# Shaping an antibody interface against B0R6T4

A site built from polar loops and charged helices is already well served by water. An antibody that covers it must replace the hydrogen bonds it displaces, accommodate the charges it buries and find enough nonpolar surface to make the exchange worthwhile. This is the problem posed by the target, the protein with UniProt accession B0R6T4.

Target sequence: MARFGVDEAGKGPVLGSMFAAAVAGDPAAVPDGVADSKRLSADRRAELDDRVRASMRVGVAEVPVDRIDDPETDMNTLTVAAQADALGRVVADGMAGYVDAGDVNEQRFGRRVANRVAADVAVTAEHGADDEYDLVAAASIVAKVARDAHVDALAAAFDADIGSGYPSDSTTREFLAAYVREHGELPECARASWQTSRDALGAAEQSALDEF

The binder is an antibody Fv, with residues numbered sequentially along each chain shown.

Starting sequence: VH: EVQLVESGGGLVKPGGSLRLSCAASGFTFSNAWMSWVRQAPGKGLEWVGRIKSKTYGGTTDYAAPVQGRFTISRDDSKNTLYLQMNSLKTEDTAVYYCTTDYGDYEWYFDLWGQGTLVTVSS VL: DVQMTQSPSSLSASVGDRVTITCRASQSISSYLSWYQQRPGKAPNLLIYDASSLESGVPSRFSGSGSGTDFTLTISTLQPEDFATYYCQQSYSTPLTFGQGTKVEIK

The predicted pose of the binder on its target:
Amino acid sequence: MARFGVDEAGKGPVLGSMFAAAVAGDPAAVPDGVADSKRLSADRRAELDDRVRASMRVGVAEVPVDRIDDPETDMNTLTVAAQADALGRVVADGMAGYVDAGDVNEQRFGRRVANRVAADVAVTAEHGADDEYDLVAAASIVAKVARDAHVDALAAAFDADIGSGYPSDSTTREFLAAYVREHGELPECARASWQTSRDALGAAEQSALDEF
Amino acid sequence: EVQLVESGGGLVKPGGSLRLSCAASGFTFSNAWMSWVRQAPGKGLEWVGRIKSKTYGGTTDYAAPVQGRFTISRDDSKNTLYLQMNSLKTEDTAVYYCTTDYGDYEWYFDLWGQGTLVTVSS
Amino acid sequence: DVQMTQSPSSLSASVGDRVTITCRASQSISSYLSWYQQRPGKAPNLLIYDASSLESGVPSRFSGSGSGTDFTLTISTLQPEDFATYYCQQSYSTPLTFGQGTKVEIK
């Protein structure tokens, strides 16, 4: 019986887009190895992504930086919308499945996702769903591969090592600091609303003042 | 059903200590980020602090007035949130509510207990 | 720290009135704002989250609007059970902060 799983990648980074992915099909058709996704190399994730796309229906939704920085929305609403958009590309009336909950209140998150999908679907949201359900684990892989490709494209576009894009990554912080120092503004890929971005701007302003 | 029940309130002298408990039922407590919010008699609401789920590191944050004096902890095996209050002051007199909140960048309180009164008076 | 200022601090109204309460943040908080209702002697209840999203089970006469620094809670047709104190709360950054409250009293 066909079911679905949904997850997102890139909610926390200071650089680049967030991605949601939905995978629909027979759970028995999910490729072996998706359950180990958290410790996989980028190459292994790409291989599993290819296999998932070959055997399952896949939907992907991107949330770009300008949407993330829009003061009229927030990350929880964007996560719901992205998961619902990805899911809507692959489901039909009467389907049921699991989504990885992006909120503390699992039931509310699931209801918000279901309410945004045009098809009549049964959504069960759980924290850590990617650890429990192979279809959600598959969706996690697809979302991470989309995010990885996005980060690679950004690195190529800036001709720089930008790290993972996460605030905790010193390479990412160093890239931000160097870019702001050189150009006087954040790179286009930086989420201006993140504290890491504000810190980079503040540090550059203080350094400029010190030169006077 | 889904509920939070605070206990452990009472009368204590300034400089004393008190431990509050919050028993949770009807939801997956281990996934929840939890907060304490207080309300002095006749006054508004004041956030005290929070503790994240273990998935998010189990870390805590506190409002400045209680930093260093109050400690929030959780026992996921007992579905219980705790507030250890040390070096109590008269201005800590309040009804203390435990709440669930949304983690990450969403901090609104969708489930509240009924509150427990702490009175700090000599 | 983000300071939240509610207006008015109290108001008197009759059943059936349209009531508007405002909340102003000391800096932009995007839409990270929630509204709570507290009836006398009771714990607060969530009404609105994400500035304008209605919590499940909350009557449709309640609505929220705004983003950035200025937010509004509206009760379109005040009912007897709506006489309470209302609080806004920002969730943009720690420390989390509440407005001082708006008491809605029967005229």

Every structure and every effect on binding described here comes from computational prediction, not from measurement. Each step mutates the parent sequence, meaning the best design up to that point. The starting design has no reliably predicted position on the target.

## The heavy-chain loops

The first step changes heavy-chain asparagine 31 to aspartate in CDR-H1, threonine 55 to tyrosine in CDR-H2, and both tryptophan 107 and leucine 111 to tyrosine in CDR-H3. The binder bearing these mutations is predicted to stick to the target as poorly as the parent sequence. They add a negative charge and redistribute aromatic surface across the loops, but neither version docks convincingly, so there are no dependable contacts to compare. The mutations are dropped.

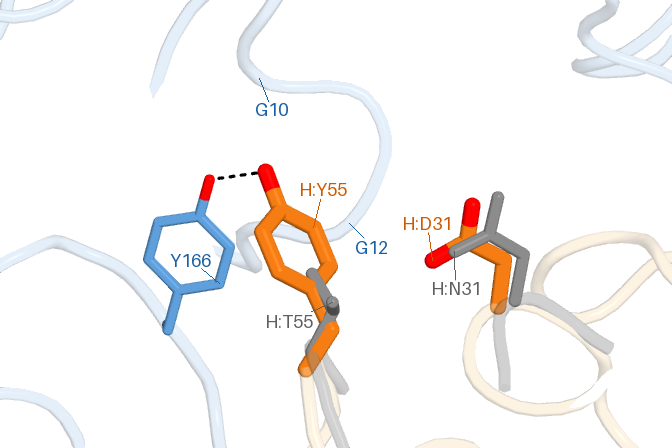
Heavy-chain threonine 55 to tyrosine and asparagine 31 to aspartate near target Gly10, Gly12 and Tyr166, with the old binder laid onto the new pose, old side chains in gray, new ones in orange and target residues in blue. In every panel, a dashed line is a polar contact in that particular model; some don't hold up in repeat predictions, and the text doesn't count them.

The second step changes heavy-chain glycine 103 to tyrosine and tryptophan 107 to tyrosine, with no predicted effect on binding. CDR-H3 acquires a ring at a flexible position and a smaller ring in place of its indole, yet the antibody's placement remains uncertain. The parent sequence is retained.

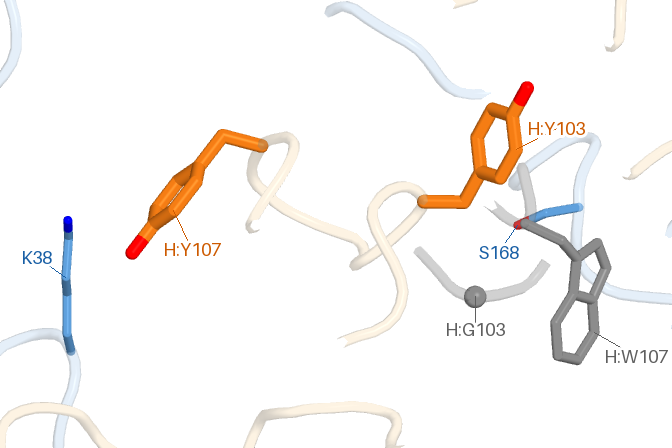
Heavy-chain tryptophan 107 to tyrosine and glycine 103 to tyrosine near target Lys38 and Ser168, with the old binder superimposed on the new pose.

In the third step, heavy-chain leucine 111 to tyrosine leaves the modelled binder no more or less sticky toward the target. Tyrosine offers a flat face and a hydroxyl group that leucine lacks, but without a settled orientation neither residue has an identifiable partner. The mutation is not kept.

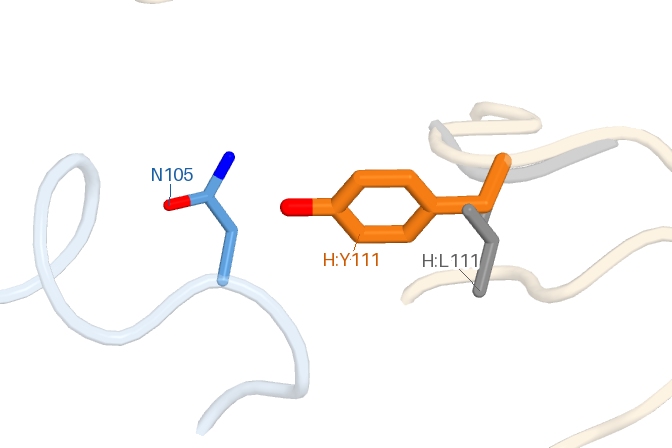
Heavy-chain leucine 111 to tyrosine beside target Asn105, with the old binder laid onto the new pose.

The binder bearing heavy-chain glycine 103 to arginine, the fourth step, is expected to hold the target as weakly as the parent sequence. A positive side chain might seem suited to a target rich in acidic residues, but this added charge in CDR-H3 produces no dependable complex. Glycine stays.

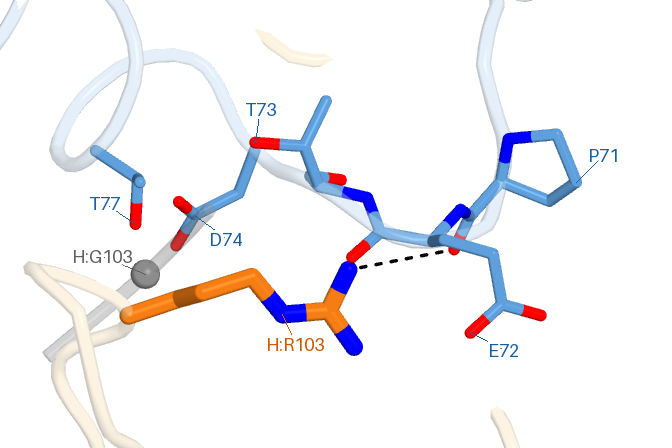
Heavy-chain glycine 103 to arginine near target Glu72, Asp74 and Thr77, with the old binder overlaid on the new pose.

The fifth step combines heavy-chain tyrosine 102 to tryptophan with glycine 103 to arginine, and the computed effect is neutral. A larger ring beside the positive charge still leaves the binding mode unresolved, so the starting design remains the parent sequence.

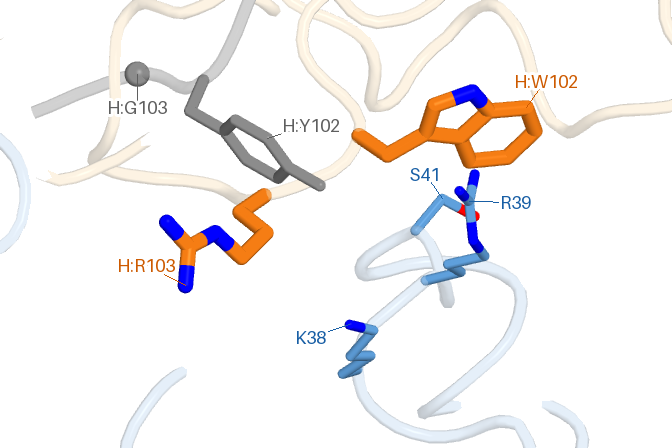
Heavy-chain tyrosine 102 to tryptophan and glycine 103 to arginine near target Lys38, Arg39 and Ser41, with the old binder laid onto the new pose.

## CDR-H2 and the surrounding loops

The sixth step changes heavy-chain threonine 55 to tyrosine, heavy-chain tyrosine 56 to aspartate and light-chain serine 28 to glycine, which together are predicted to make the binder stickier. A defined complex now emerges. Heavy-chain Tyr55 lies against target Lys11, Gly12, Met75 and Trp194, where its broad ring plausibly covers nonpolar surface beyond the reach of threonine.

Heavy-chain Asp56 hydrogen-bonds to the backbone of target Met75 and rests against target Asp74, despite their like charges. Light-chain Gly28, in CDR-L1, makes no persistent contact. The contacts point to CDR-H2, although this step cannot apportion the credit. All three mutations are carried forward.

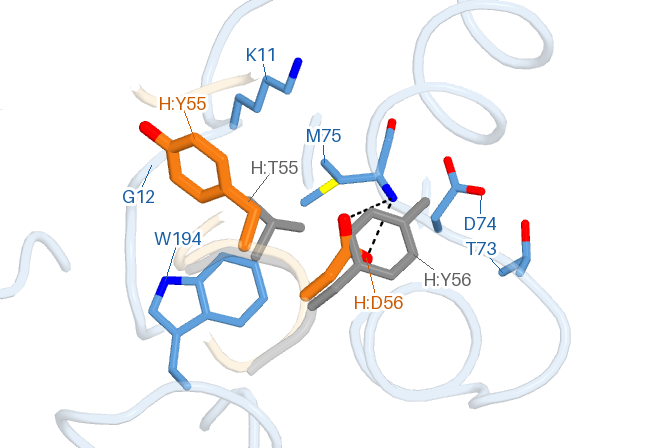
Heavy-chain threonine 55 to tyrosine and tyrosine 56 to aspartate among target Lys11, Gly12, Asp74, Met75 and Trp194, with the old binder superimposed on the new pose.

In the seventh step, the binder bearing heavy-chain tyrosine 102 to tryptophan is predicted to stick less well than the parent sequence. This CDR-H3 tyrosine sits against target Asp103, Arg108 and Arg112, and hydrogen-bonds to Asp103 and Arg112. With tryptophan, the antibody can no longer be placed reliably. A tyrosine hydroxyl both donates and accepts hydrogen bonds, whereas the bulkier indole only donates, which may explain why tyrosine suits this patch of mixed charge. Tyrosine is retained.

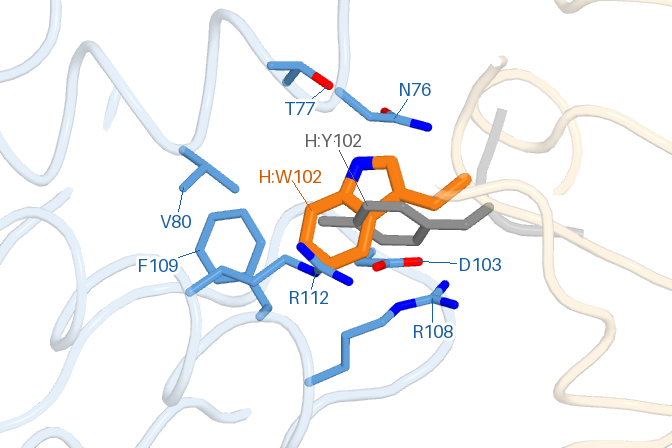
Heavy-chain tyrosine 102 to tryptophan near target Asn76, Asp103, Arg108, Phe109 and Arg112.

The eighth step reverts heavy-chain tyrosine 55 to threonine and light-chain glycine 28 to serine, a combination computed to be unfavorable. The ring that lay against target Met75 and Trp194 is gone, and the orientation becomes uncertain again. Since light-chain Gly28 has no lasting target contact, loss of the ring is the likelier cause. The variant also shows that heavy-chain Asp56 alone cannot establish the modelled complex. Both reversions are discarded.

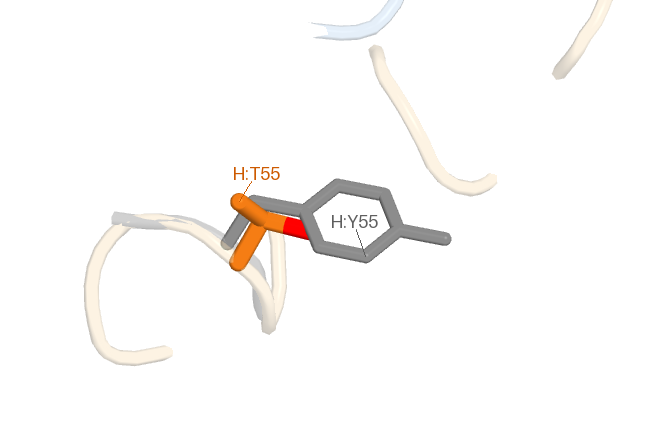
Heavy-chain tyrosine 55 to threonine, with the old binder laid onto the new pose and no target residue near enough to draw.

## CDR-H3 and its neighbors

In the ninth step, heavy-chain tyrosine 105 to aspartate and leucine 111 to tyrosine render the binder stickier in the prediction. Heavy-chain Leu111 only grazes target Val104, whereas the new tyrosine packs against both Val104 and Asn105. Heavy-chain position 105 gives up a marginal contact with target Glu72 and gains no steady partner.

Broader packing at heavy-chain position 111 is a reasonable explanation, though the aspartate may contribute. The same tyrosine made no difference in the third step, perhaps because it helps only once the antibody is oriented. Both mutations enter the parent sequence.

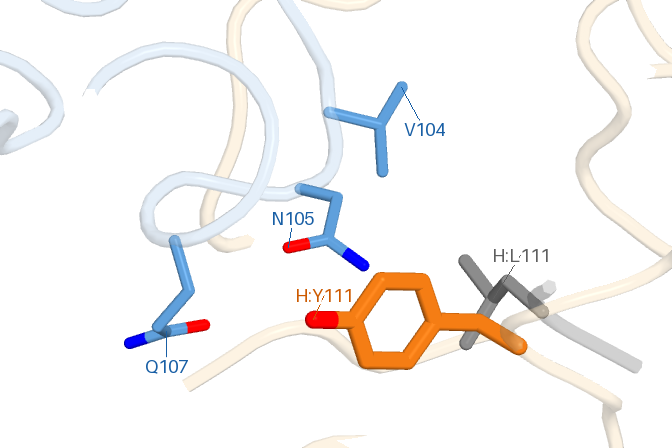
Heavy-chain leucine 111 to tyrosine beside target Val104, Asn105 and Gln107.

The tenth step changes heavy-chain asparagine 31 to aspartate and tyrosine 108 to proline, giving a binder expected to stick less well than the parent sequence. At heavy-chain position 31, a hydrogen bond to target Lys11 becomes a salt bridge, and a backbone hydrogen bond forms with target Asn76. The proline touches target Arg108 but lacks the tyrosine's hydrogen bond to it.

Elsewhere, heavy-chain Phe27 loses its packing against target His127, as does heavy-chain Tyr102 against target Arg108. New contacts, including hydrogen bonds to target His127 and Thr77, apparently do not compensate. Proline's constrained backbone may distort CDR-H3, but its effect is not isolated. Neither mutation is kept.

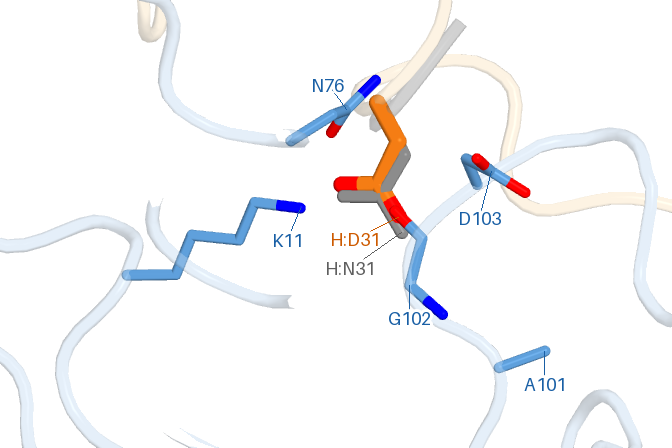
Heavy-chain asparagine 31 to aspartate near target Lys11, Asn76 and Asp103.

The eleventh step, heavy-chain glycine 103 to tyrosine with light-chain tyrosine 92 to asparagine, is predicted to be strongly favorable. Direct contacts do not explain so large a gain. The new tyrosine merely brushes target Asp74 and Thr77, where glycine had no steady contact, and light-chain position 92 in CDR-L3 has no regular partner before or after.

However, the neighboring heavy-chain Asp104 gains a salt bridge to target Arg112. Replacing a flexible glycine may steady the loop in a shape that permits this pairing, although an indirect light-chain effect is also possible. Heavy-chain Tyr103 brought no gain in the second step, so any benefit probably depends on context. Both mutations are carried forward.

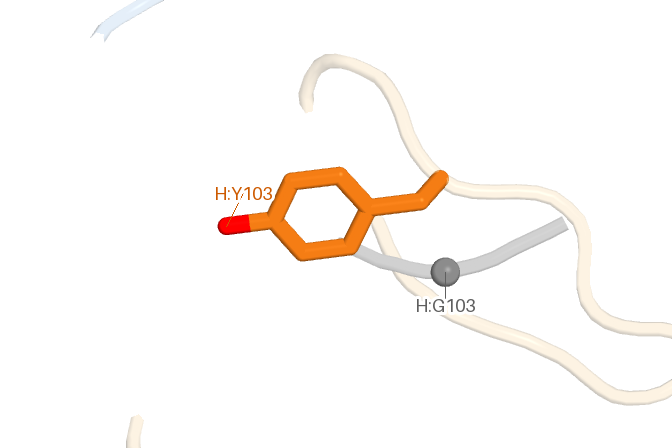
Heavy-chain glycine 103 to tyrosine, with no target residue close enough to be drawn.

In the twelfth step, heavy-chain asparagine 31 to aspartate, tyrosine 102 to tryptophan and tyrosine 103 to arginine make the modelled binder far less sticky. In the parent sequence, heavy-chain Asn31 hydrogen-bonds to target Lys11 and Asn76, and heavy-chain Tyr102 to target Arg112. The variant has no trustworthy placement. Tryptophan is suspect after the seventh step, but losing the adjacent tyrosine or adding either charge could also matter. The parent sequence stands.

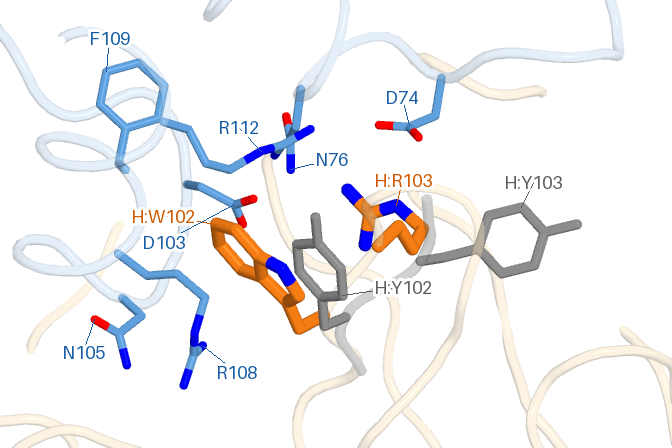
Heavy-chain tyrosine 102 to tryptophan and tyrosine 103 to arginine near target Asp74, Asp103, Arg108 and Arg112.

## The CDR-H1 and CDR-H2 flanks

The binder bearing heavy-chain threonine 28 to arginine and tyrosine 102 to tryptophan, the thirteenth step, is predicted to stick far worse than the parent sequence. The CDR-H1 threonine only skims target His127, whereas arginine forms salt bridges with target Asp100 and Asp130 but approaches the positive target Lys38. Tryptophan spreads over target Asp103, Asn105, Arg108 and Arg112, without tyrosine's hydrogen bond to Arg112.

Other contacts shift too: heavy-chain Tyr108 engages target Arg108, while heavy-chain Phe27 and Tyr111 lose their packing against target His127 and Asn105, respectively. These losses and the repulsion may outweigh the new salt bridges. Both mutations are rejected.

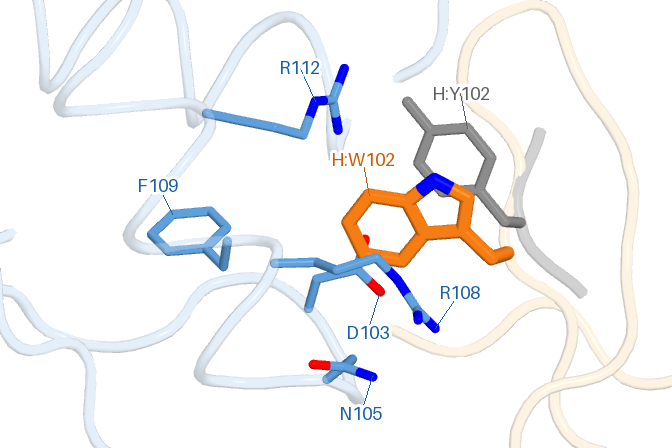
Heavy-chain tyrosine 102 to tryptophan among target Asp103, Asn105, Arg108, Phe109 and Arg112.

The fourteenth step changes heavy-chain lysine 54 to methionine and aspartate 56 to tyrosine, and is computed to be strongly unfavorable. The lysine makes only glancing contact with target Trp194, whereas the aspartate fits against target Asp74 and Met75 and hydrogen-bonds to the latter's backbone. After mutation, the complex is no longer well defined. Tyrosine may be too large for that close approach, though methionine could share the blame. The parent sequence is unchanged.

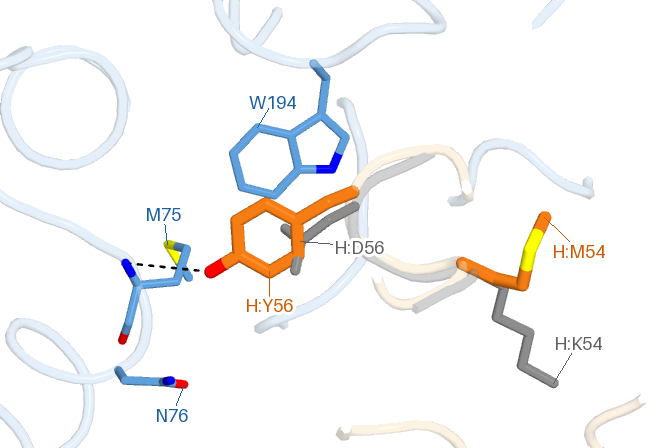
Heavy-chain aspartate 56 to tyrosine and lysine 54 to methionine near target Met75, Asn76 and Trp194, with the old binder overlaid on the new pose.

## The assembled interface

The best design comes from the eleventh step and includes the mutations of the sixth and ninth. It is predicted to bind far better than the starting design, although confidence in its interface is only moderate.

Final sequence: VH: EVQLVESGGGLVKPGGSLRLSCAASGFTFSNAWMSWVRQAPGKGLEWVGRIKSKYDGGTTDYAAPVQGRFTISRDDSKNTLYLQMNSLKTEDTAVYYCTTDYYDDEWYFDYWGQGTLVTVSS VL: DVQMTQSPSSLSASVGDRVTITCRASQGISSYLSWYQQRPGKAPNLLIYDASSLESGVPSRFSGSGSGTDFTLTISTLQPEDFATYYCQQSNSTPLTFGQGTKVEIK

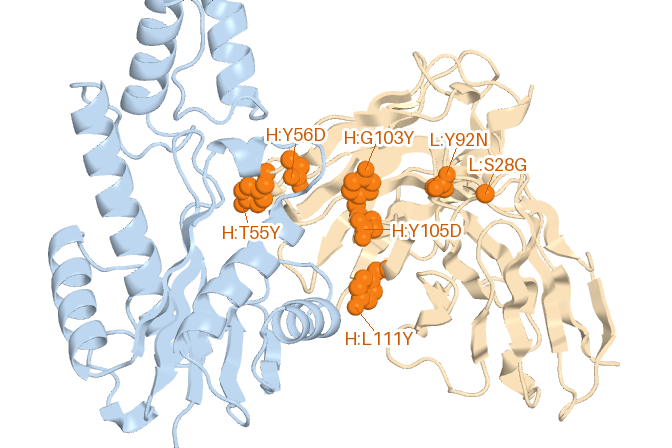
The whole final complex, with the target in pale blue, the binder in pale orange and side chains that differ from the start as orange spheres.

The predictions favor an interface carried mainly by the heavy chain. In CDR-H2, they favor an aromatic ring at position 55 against target Met75 and Trp194, and a short hydrogen-bond acceptor at 56, while the backbone of heavy-chain Gly57 bonds to target Arg198. Heavy-chain Phe27, Thr100 and Tyr111 supply packing around target Val104, and heavy-chain Asn31 gives target Lys11 a polar partner.

The target's other arginines are met by hydroxyls and carboxylates. Heavy-chain Tyr102 and Asp104 engage target Arg112, heavy-chain Asp110 pairs with target Arg108, and light-chain framework Tyr49 hydrogen-bonds to target Arg111. Heavy-chain Tyr103 and light-chain Asn92 are favored as a pair despite little direct contact.

The clearest substitution to avoid is tryptophan at heavy-chain position 102. On the weaker evidence of combined mutations, the predictions also disfavor heavy-chain Pro108, Asp31, Arg28 and Arg103, and the loss of Tyr55 or Asp56. Overall, they favor preserving fitted rings and their hydrogen bonds over gaining salt bridges at the expense of existing contacts.